# Designing a minibinder for an ABM domain-containing protein

The target is an ABM domain-containing protein from Allomuricauda nanhaiensis.

Target sequence: MKNRVLLILLSVLVGNLACKKPKTNNTMIIEITKFQLKDGVTEDIFNQASLEFNKNYCSRCEGLVRRHLVKTDNGYMDIFLWKSREHVEKVQETFMQDEDAMKFASMIDTVGFEMKNYEAVGIYNFNN

Starting minibinder: DEDLAELFDEFLKSEEGEEIVEEAVEALDEYAGDPDKRKIFTDGFILYMVIEFDEFIEEKEKQ

All structures and changes in binding described here come from computation, not from experiment.

## Step 1

Lys37Tyr + Asp43Glu + Leu47Trp + Ile51Thr is predicted to be deleterious relative to the starting design. Originally, binder Lys37 and Asp43 form salt bridges with target Glu99 and Lys38, while Leu47 and Ile51 share target Phe113. The variant cannot be placed reliably on the target. Lost charge pairing or a disturbed hydrophobic fit could be responsible, and the starting design is kept.

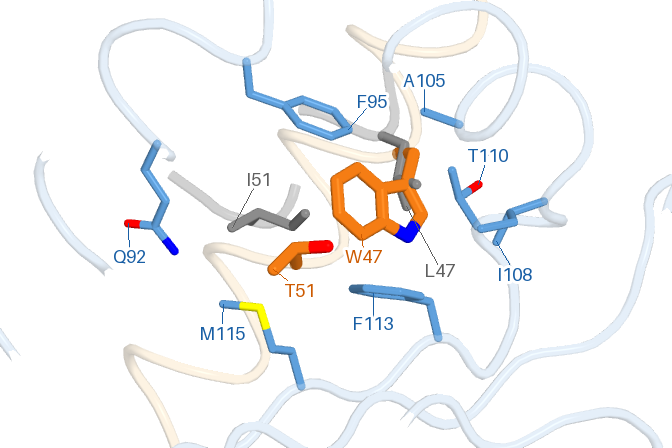
Leu47Trp and Ile51Thr laid onto the earlier pose near target Ile108, Phe113 and Met115, with old side chains gray, new ones orange and target residues blue. Here and below, any dashes link polar atoms that lie close in one sampled model; only those that persist from model to model count as bonds in the text.

## Step 2

Phe41Tyr + Ile51Gln is predicted to be deleterious. Binder Phe41 normally rests against target Met96 and Met102, and Ile51 against target Phe113 and Met115. No dependable binding mode emerges for the variant. A polar amide may suit the second patch poorly, but the mutations are not separated, and neither is retained.

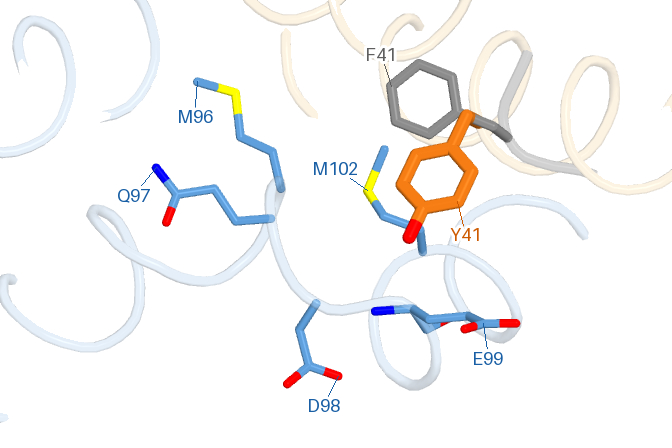
Phe41Tyr near target Met96, Glu99 and Met102.

## Step 3

The combination Leu47Trp + Tyr48Phe + Ile51Phe + Glu55Pro is predicted to be deleterious, and its position on the target is uncertain. All four sites lie in binder helix 3, where Tyr48 and Glu55 had hydrogen-bonded to target Gln92. Both bonding groups disappear, larger rings may crowd target Phe113, and proline tends to disrupt helices. The starting design stands.

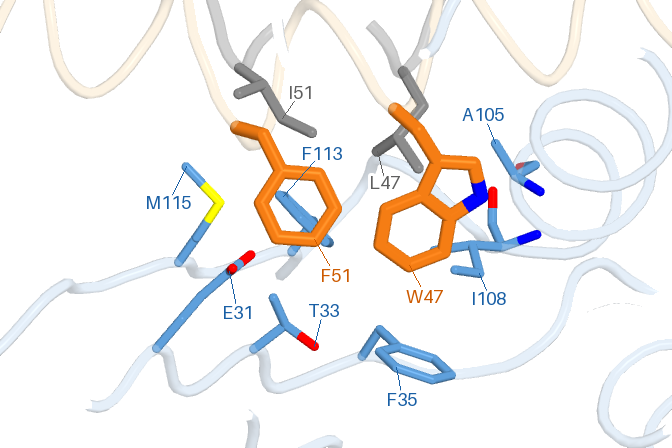
Leu47Trp and Ile51Phe laid onto the earlier pose near target Ile108, Phe113 and Met115.

## Step 4

Ile20Val + Glu55Gln is predicted to be neutral. In binder helix 2, valine grazes target Met96 just as isoleucine did. Although the binder shifts, Gln55 preserves the hydrogen bond to target Gln92, suggesting that this contact needs no negative charge. Neither mutation is carried forward.

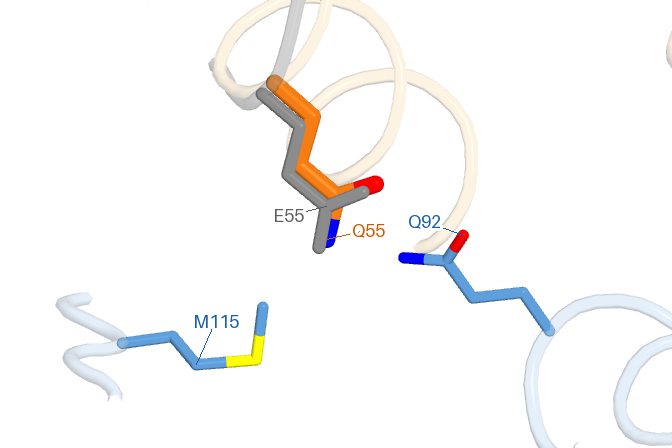
Glu55Gln beside target Gln92 and Met115.

## Step 5

Leu47Ala + Val50Glu is predicted to be deleterious and is discarded. Binder Leu47 had nestled among target Ala105, Ile108, Thr110 and Phe113, with Val50 also against Thr110. The variant has no well-defined placement. Plausibly, alanine leaves this largely nonpolar patch underfilled while glutamate brings a charge to its edge.

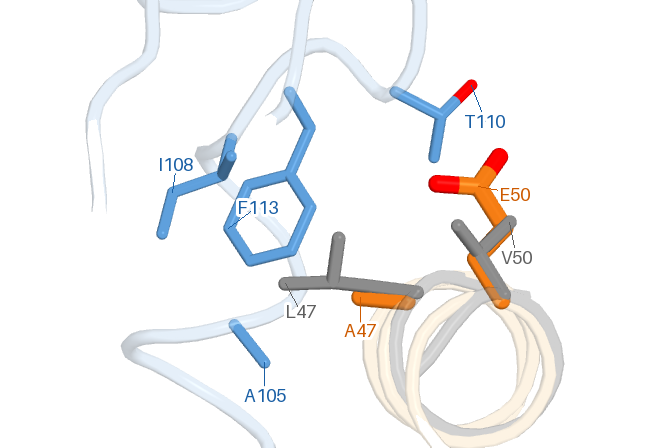
Val50Glu and Leu47Ala laid onto the earlier pose near target Ala105, Ile108, Thr110 and Phe113.

## Step 6

For Phe45Trp + Glu55Lys, the change is predicted to be neutral. Binder Trp45 lies against target Met96, as phenylalanine did. Lys55 exchanges the hydrogen bond to target Gln92 for a glancing contact with Met115, and binder Glu23 loses its packing against Met96. These differences appear to be minor or to cancel, so the starting design remains.

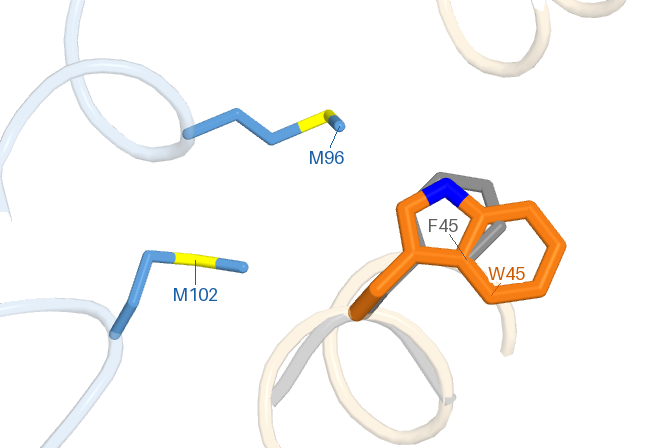
Phe45Trp beside target Met96 and Met102.

## Step 7

Asp43Tyr + Glu55Asp is predicted to be deleterious, with no trustworthy model of the complex. Binder Asp43 had paired with target Lys38 and touched Ser106. Tyrosine cannot make that salt bridge, and the shorter Asp55 may not reach target Gln92. Since position 55 has already tolerated losing that bond, position 43 is the likelier cause. Both mutations are dropped.

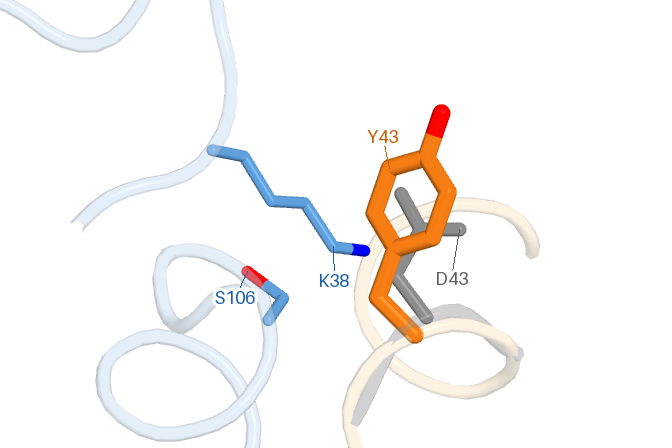
Asp43Tyr laid onto the earlier pose near target Lys38 and Ser106.

## Step 8

Asp43Asn + Tyr48Lys is predicted to be deleterious and is not adopted. Asparagine removes the binder charge that paired with target Lys38. Lysine puts a charge where the tyrosine ring covered target Phe95 and Met96. Either could explain why the variant finds no convincing binding mode.

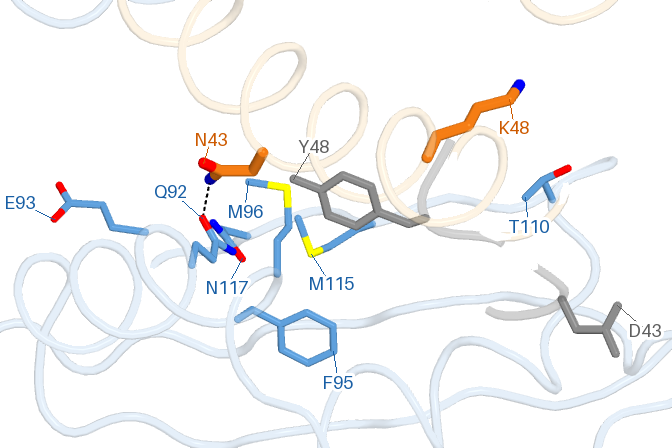
Tyr48Lys and Asp43Asn, with target residues including Gln92, Phe95 and Met96.

## Step 9

Asp36Val + Asp54Gln is predicted to be strongly beneficial. Neither aspartate in binder helix 3 had a persistent target contact, and Val36 has none either. Gln54, however, hydrogen-bonds to the backbone of target Phe113, just before a strand. Its longer side chain can donate a hydrogen bond, which may explain the gain, although an indirect contribution from Val36 is possible. This variant becomes the best design so far.

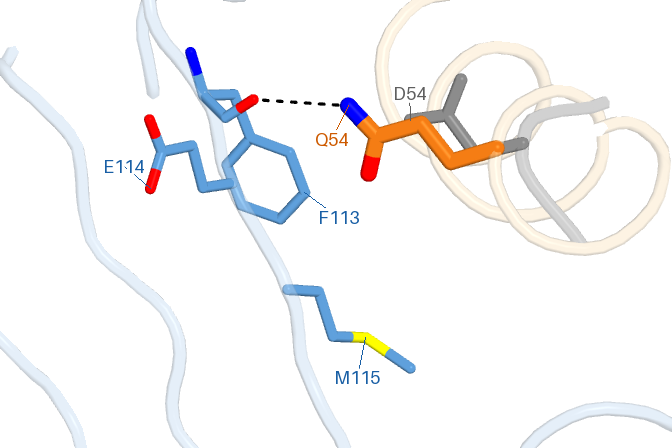
Asp54Gln beside target Phe113, Glu114 and Met115.

## Step 10

Against the new design, Tyr31His + Ile40Val is predicted to be deleterious. Tyr31, in binder helix 2, both hydrogen-bonds to and lies against target Glu99, whereas the shorter histidine only brushes it. Val40 keeps contact with target Lys103 and adds Met102, while binder Phe41 moves from target Met96 to Glu99. The lost hydrogen bond is a plausible cost, and the pair is rejected.

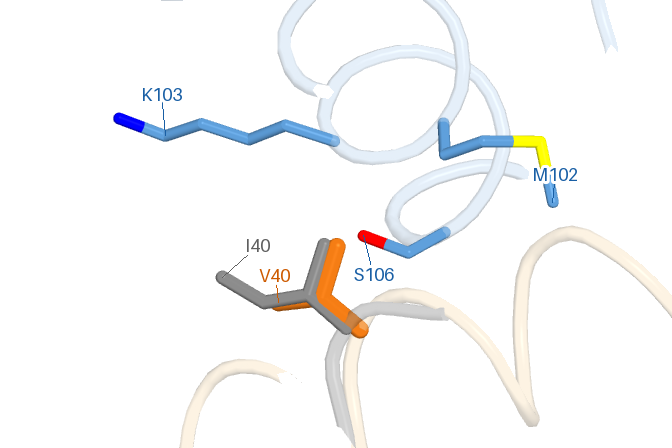
Ile40Val beside target Met102, Lys103 and Ser106.

## Step 11

Ala27Lys + Phe41Tyr is predicted to be beneficial. In binder helix 2, Lys27 reaches target Gln97, where alanine made no lasting contact. Tyr41 stays against target Met102, and its added hydroxyl allows a hydrogen bond to the backbone of Met96. Either contact may help, and both mutations join the best design so far. Tyr41 also appeared in step 2, which now casts suspicion on its partner there, Ile51Gln.

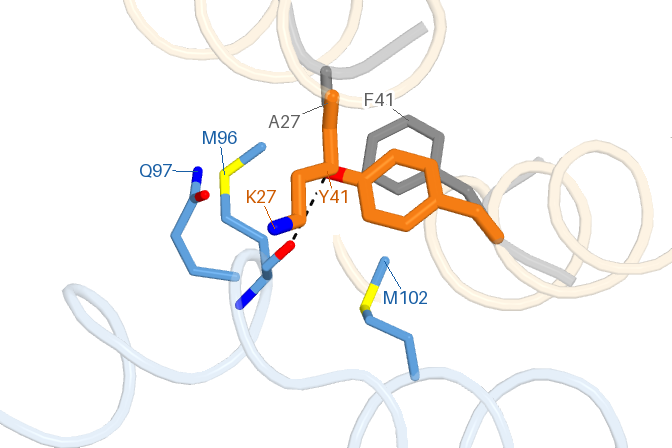
Phe41Tyr and Ala27Lys beside target Met96, Gln97 and Met102.

## Step 12

Glu15Ile + Glu16Arg + Ala24Val + Tyr31Asn, all in binder helix 2, is predicted to be deleterious. Position 15 remains without a stable contact, Arg16 just reaches target Gln92, and Val24 loses alanine's slight contact with Met96. Asn31 no longer engages target Glu99. The binder shifts, and its Tyr41 trades the Met96 hydrogen bond for packing against Glu99. As in step 10, losing Tyr31 may matter. The set is discarded.

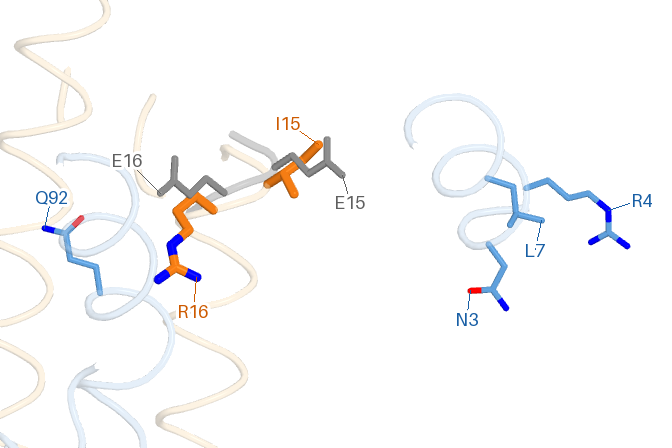
Glu16Arg and Glu15Ile, with target Asn3, Arg4, Leu7 and Gln92.

## Step 13

Tyr41Val + Tyr48Trp is predicted to be strongly deleterious and is left behind. Binder Val41 loses the bond to the target Met96 backbone and scarcely reaches Met102. Trp48 spreads across target Val91, Gln92, Phe95 and Met96 but lacks tyrosine's bond to the Gln92 backbone. Contacts gained by binder Ile40, Glu52 and Gln54 do not compensate, perhaps because the ring at position 41 is hard to replace.

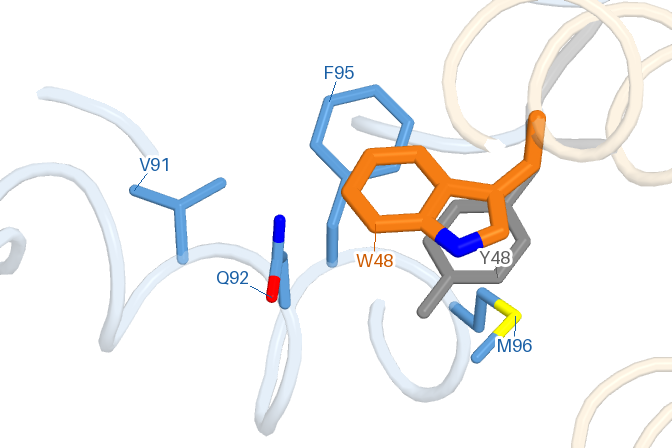
Tyr48Trp beside target Val91, Gln92, Phe95 and Met96.

## Step 14

Ile20Leu + Glu55Lys is predicted to be beneficial. Binder Leu20, like isoleucine, only skims target Met96. Lys55 gives up the hydrogen bond to target Gln92 and lightly touches Met115. The binder shifts, and its Tyr48 loses the bond to the Gln92 backbone. These contacts do not explain the gain, and Glu55Lys was part of a neutral pair in step 6. Both mutations enter the best design so far.

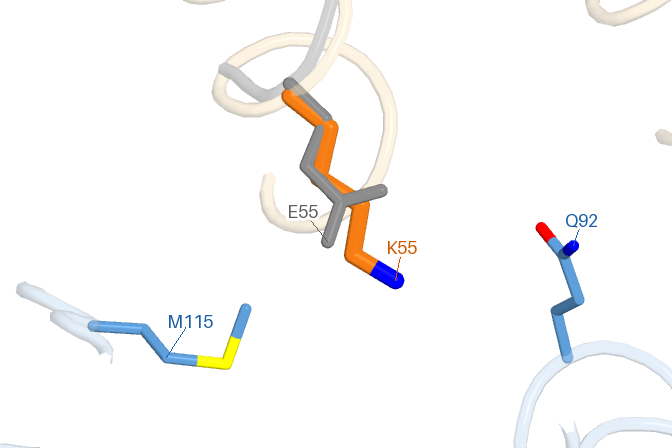
Glu55Lys beside target Gln92 and Met115.

## Step 15

Ile40Leu + Gly44Lys is predicted to be strongly deleterious, leaving no credible bound arrangement. Binder Ile40 had rested on target Lys103, while Gly44 lay close to Met102, Ala105 and Ser106. Glycine probably lets the binder and target helices approach closely, leaving little room for lysine, though leucine may also contribute. Neither mutation is kept.

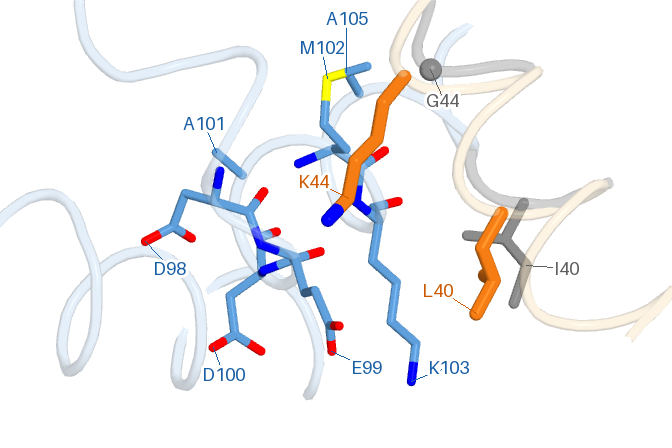
Ile40Leu and Gly44Lys laid onto the earlier pose near target Met102, Lys103 and Ala105.

## Step 16

Glu16Arg + Glu23Gln + Tyr48Val + Ile51Ala is predicted to be beneficial. Binder Arg16 lies against target Gln92 and hydrogen-bonds to its backbone, where glutamate had no steady contact. Gln23 keeps the hydrogen bond to target Gln97 but loses the packing against Met96 and Gln97.

In binder helix 3, Val48 retains target Phe95 and Met96 and adds Met102, Ala51 keeps Phe113 but releases Met115, and Tyr41 gains packing against Met96. Smaller nonpolar side chains may let the helix settle more snugly, although no single mutation can be credited. All four are kept.

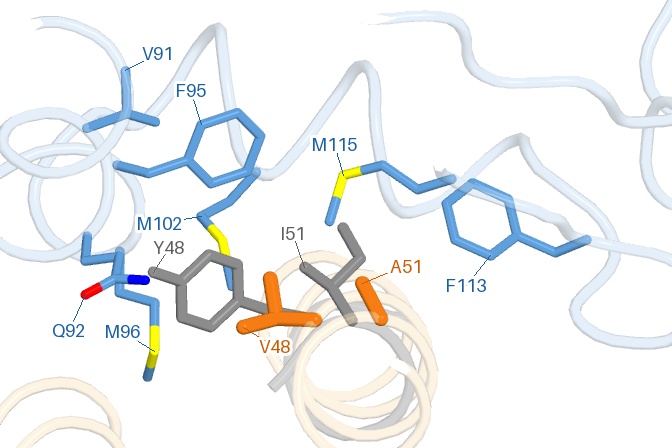
Tyr48Val and Ile51Ala beside target Phe95, Met96, Met102, Phe113 and Met115.

## What the predictions favor

The best design overall comes from step 16 and combines the mutations of steps 9, 11, 14 and 16. It is predicted to bind much better than the starting design, with a confidently modelled interface.

Final minibinder: DEDLAELFDEFLKSERGEELVEQAVEKLDEYAGDPVKRKIYTDGFILVMVAEFQKFIEEKEKQ

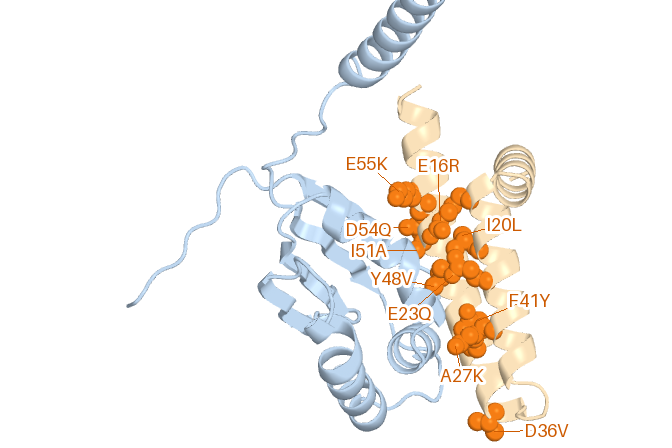
The whole final complex, with the target pale blue, the binder pale orange and side chains that differ from the start as orange spheres.

The predictions favor a nonpolar core on binder helix 3. Aromatic Tyr41 and Phe45 cover target Met96, with Tyr41 also bonding to its backbone. Leu47 fills the patch around target Ile108 and Phe113, flanked by Val50. Small nonpolar residues suffice at binder positions 48 and 51, and Gly44 faces the target helix closely.

Polar partners surround this core. Binder Tyr31 and Lys37 engage target Glu99, Asp43 pairs with target Lys38, and Glu58 with target Lys116. Binder Arg16 bonds to the backbone of target Gln92, Gln23 to target Gln97, and Gln54 to the backbone of target Phe113 and Met115. Binder positions 20 and 55 accept several side chains.

Because mutations were made in groups, the cautions are inferences. The predictions argue against shortening binder Tyr31 or Tyr41, replacing Asp43, resizing Leu47, adding bulk at position 44, placing charges at 48 or 50 or polar groups at 51, and putting proline in helix 3.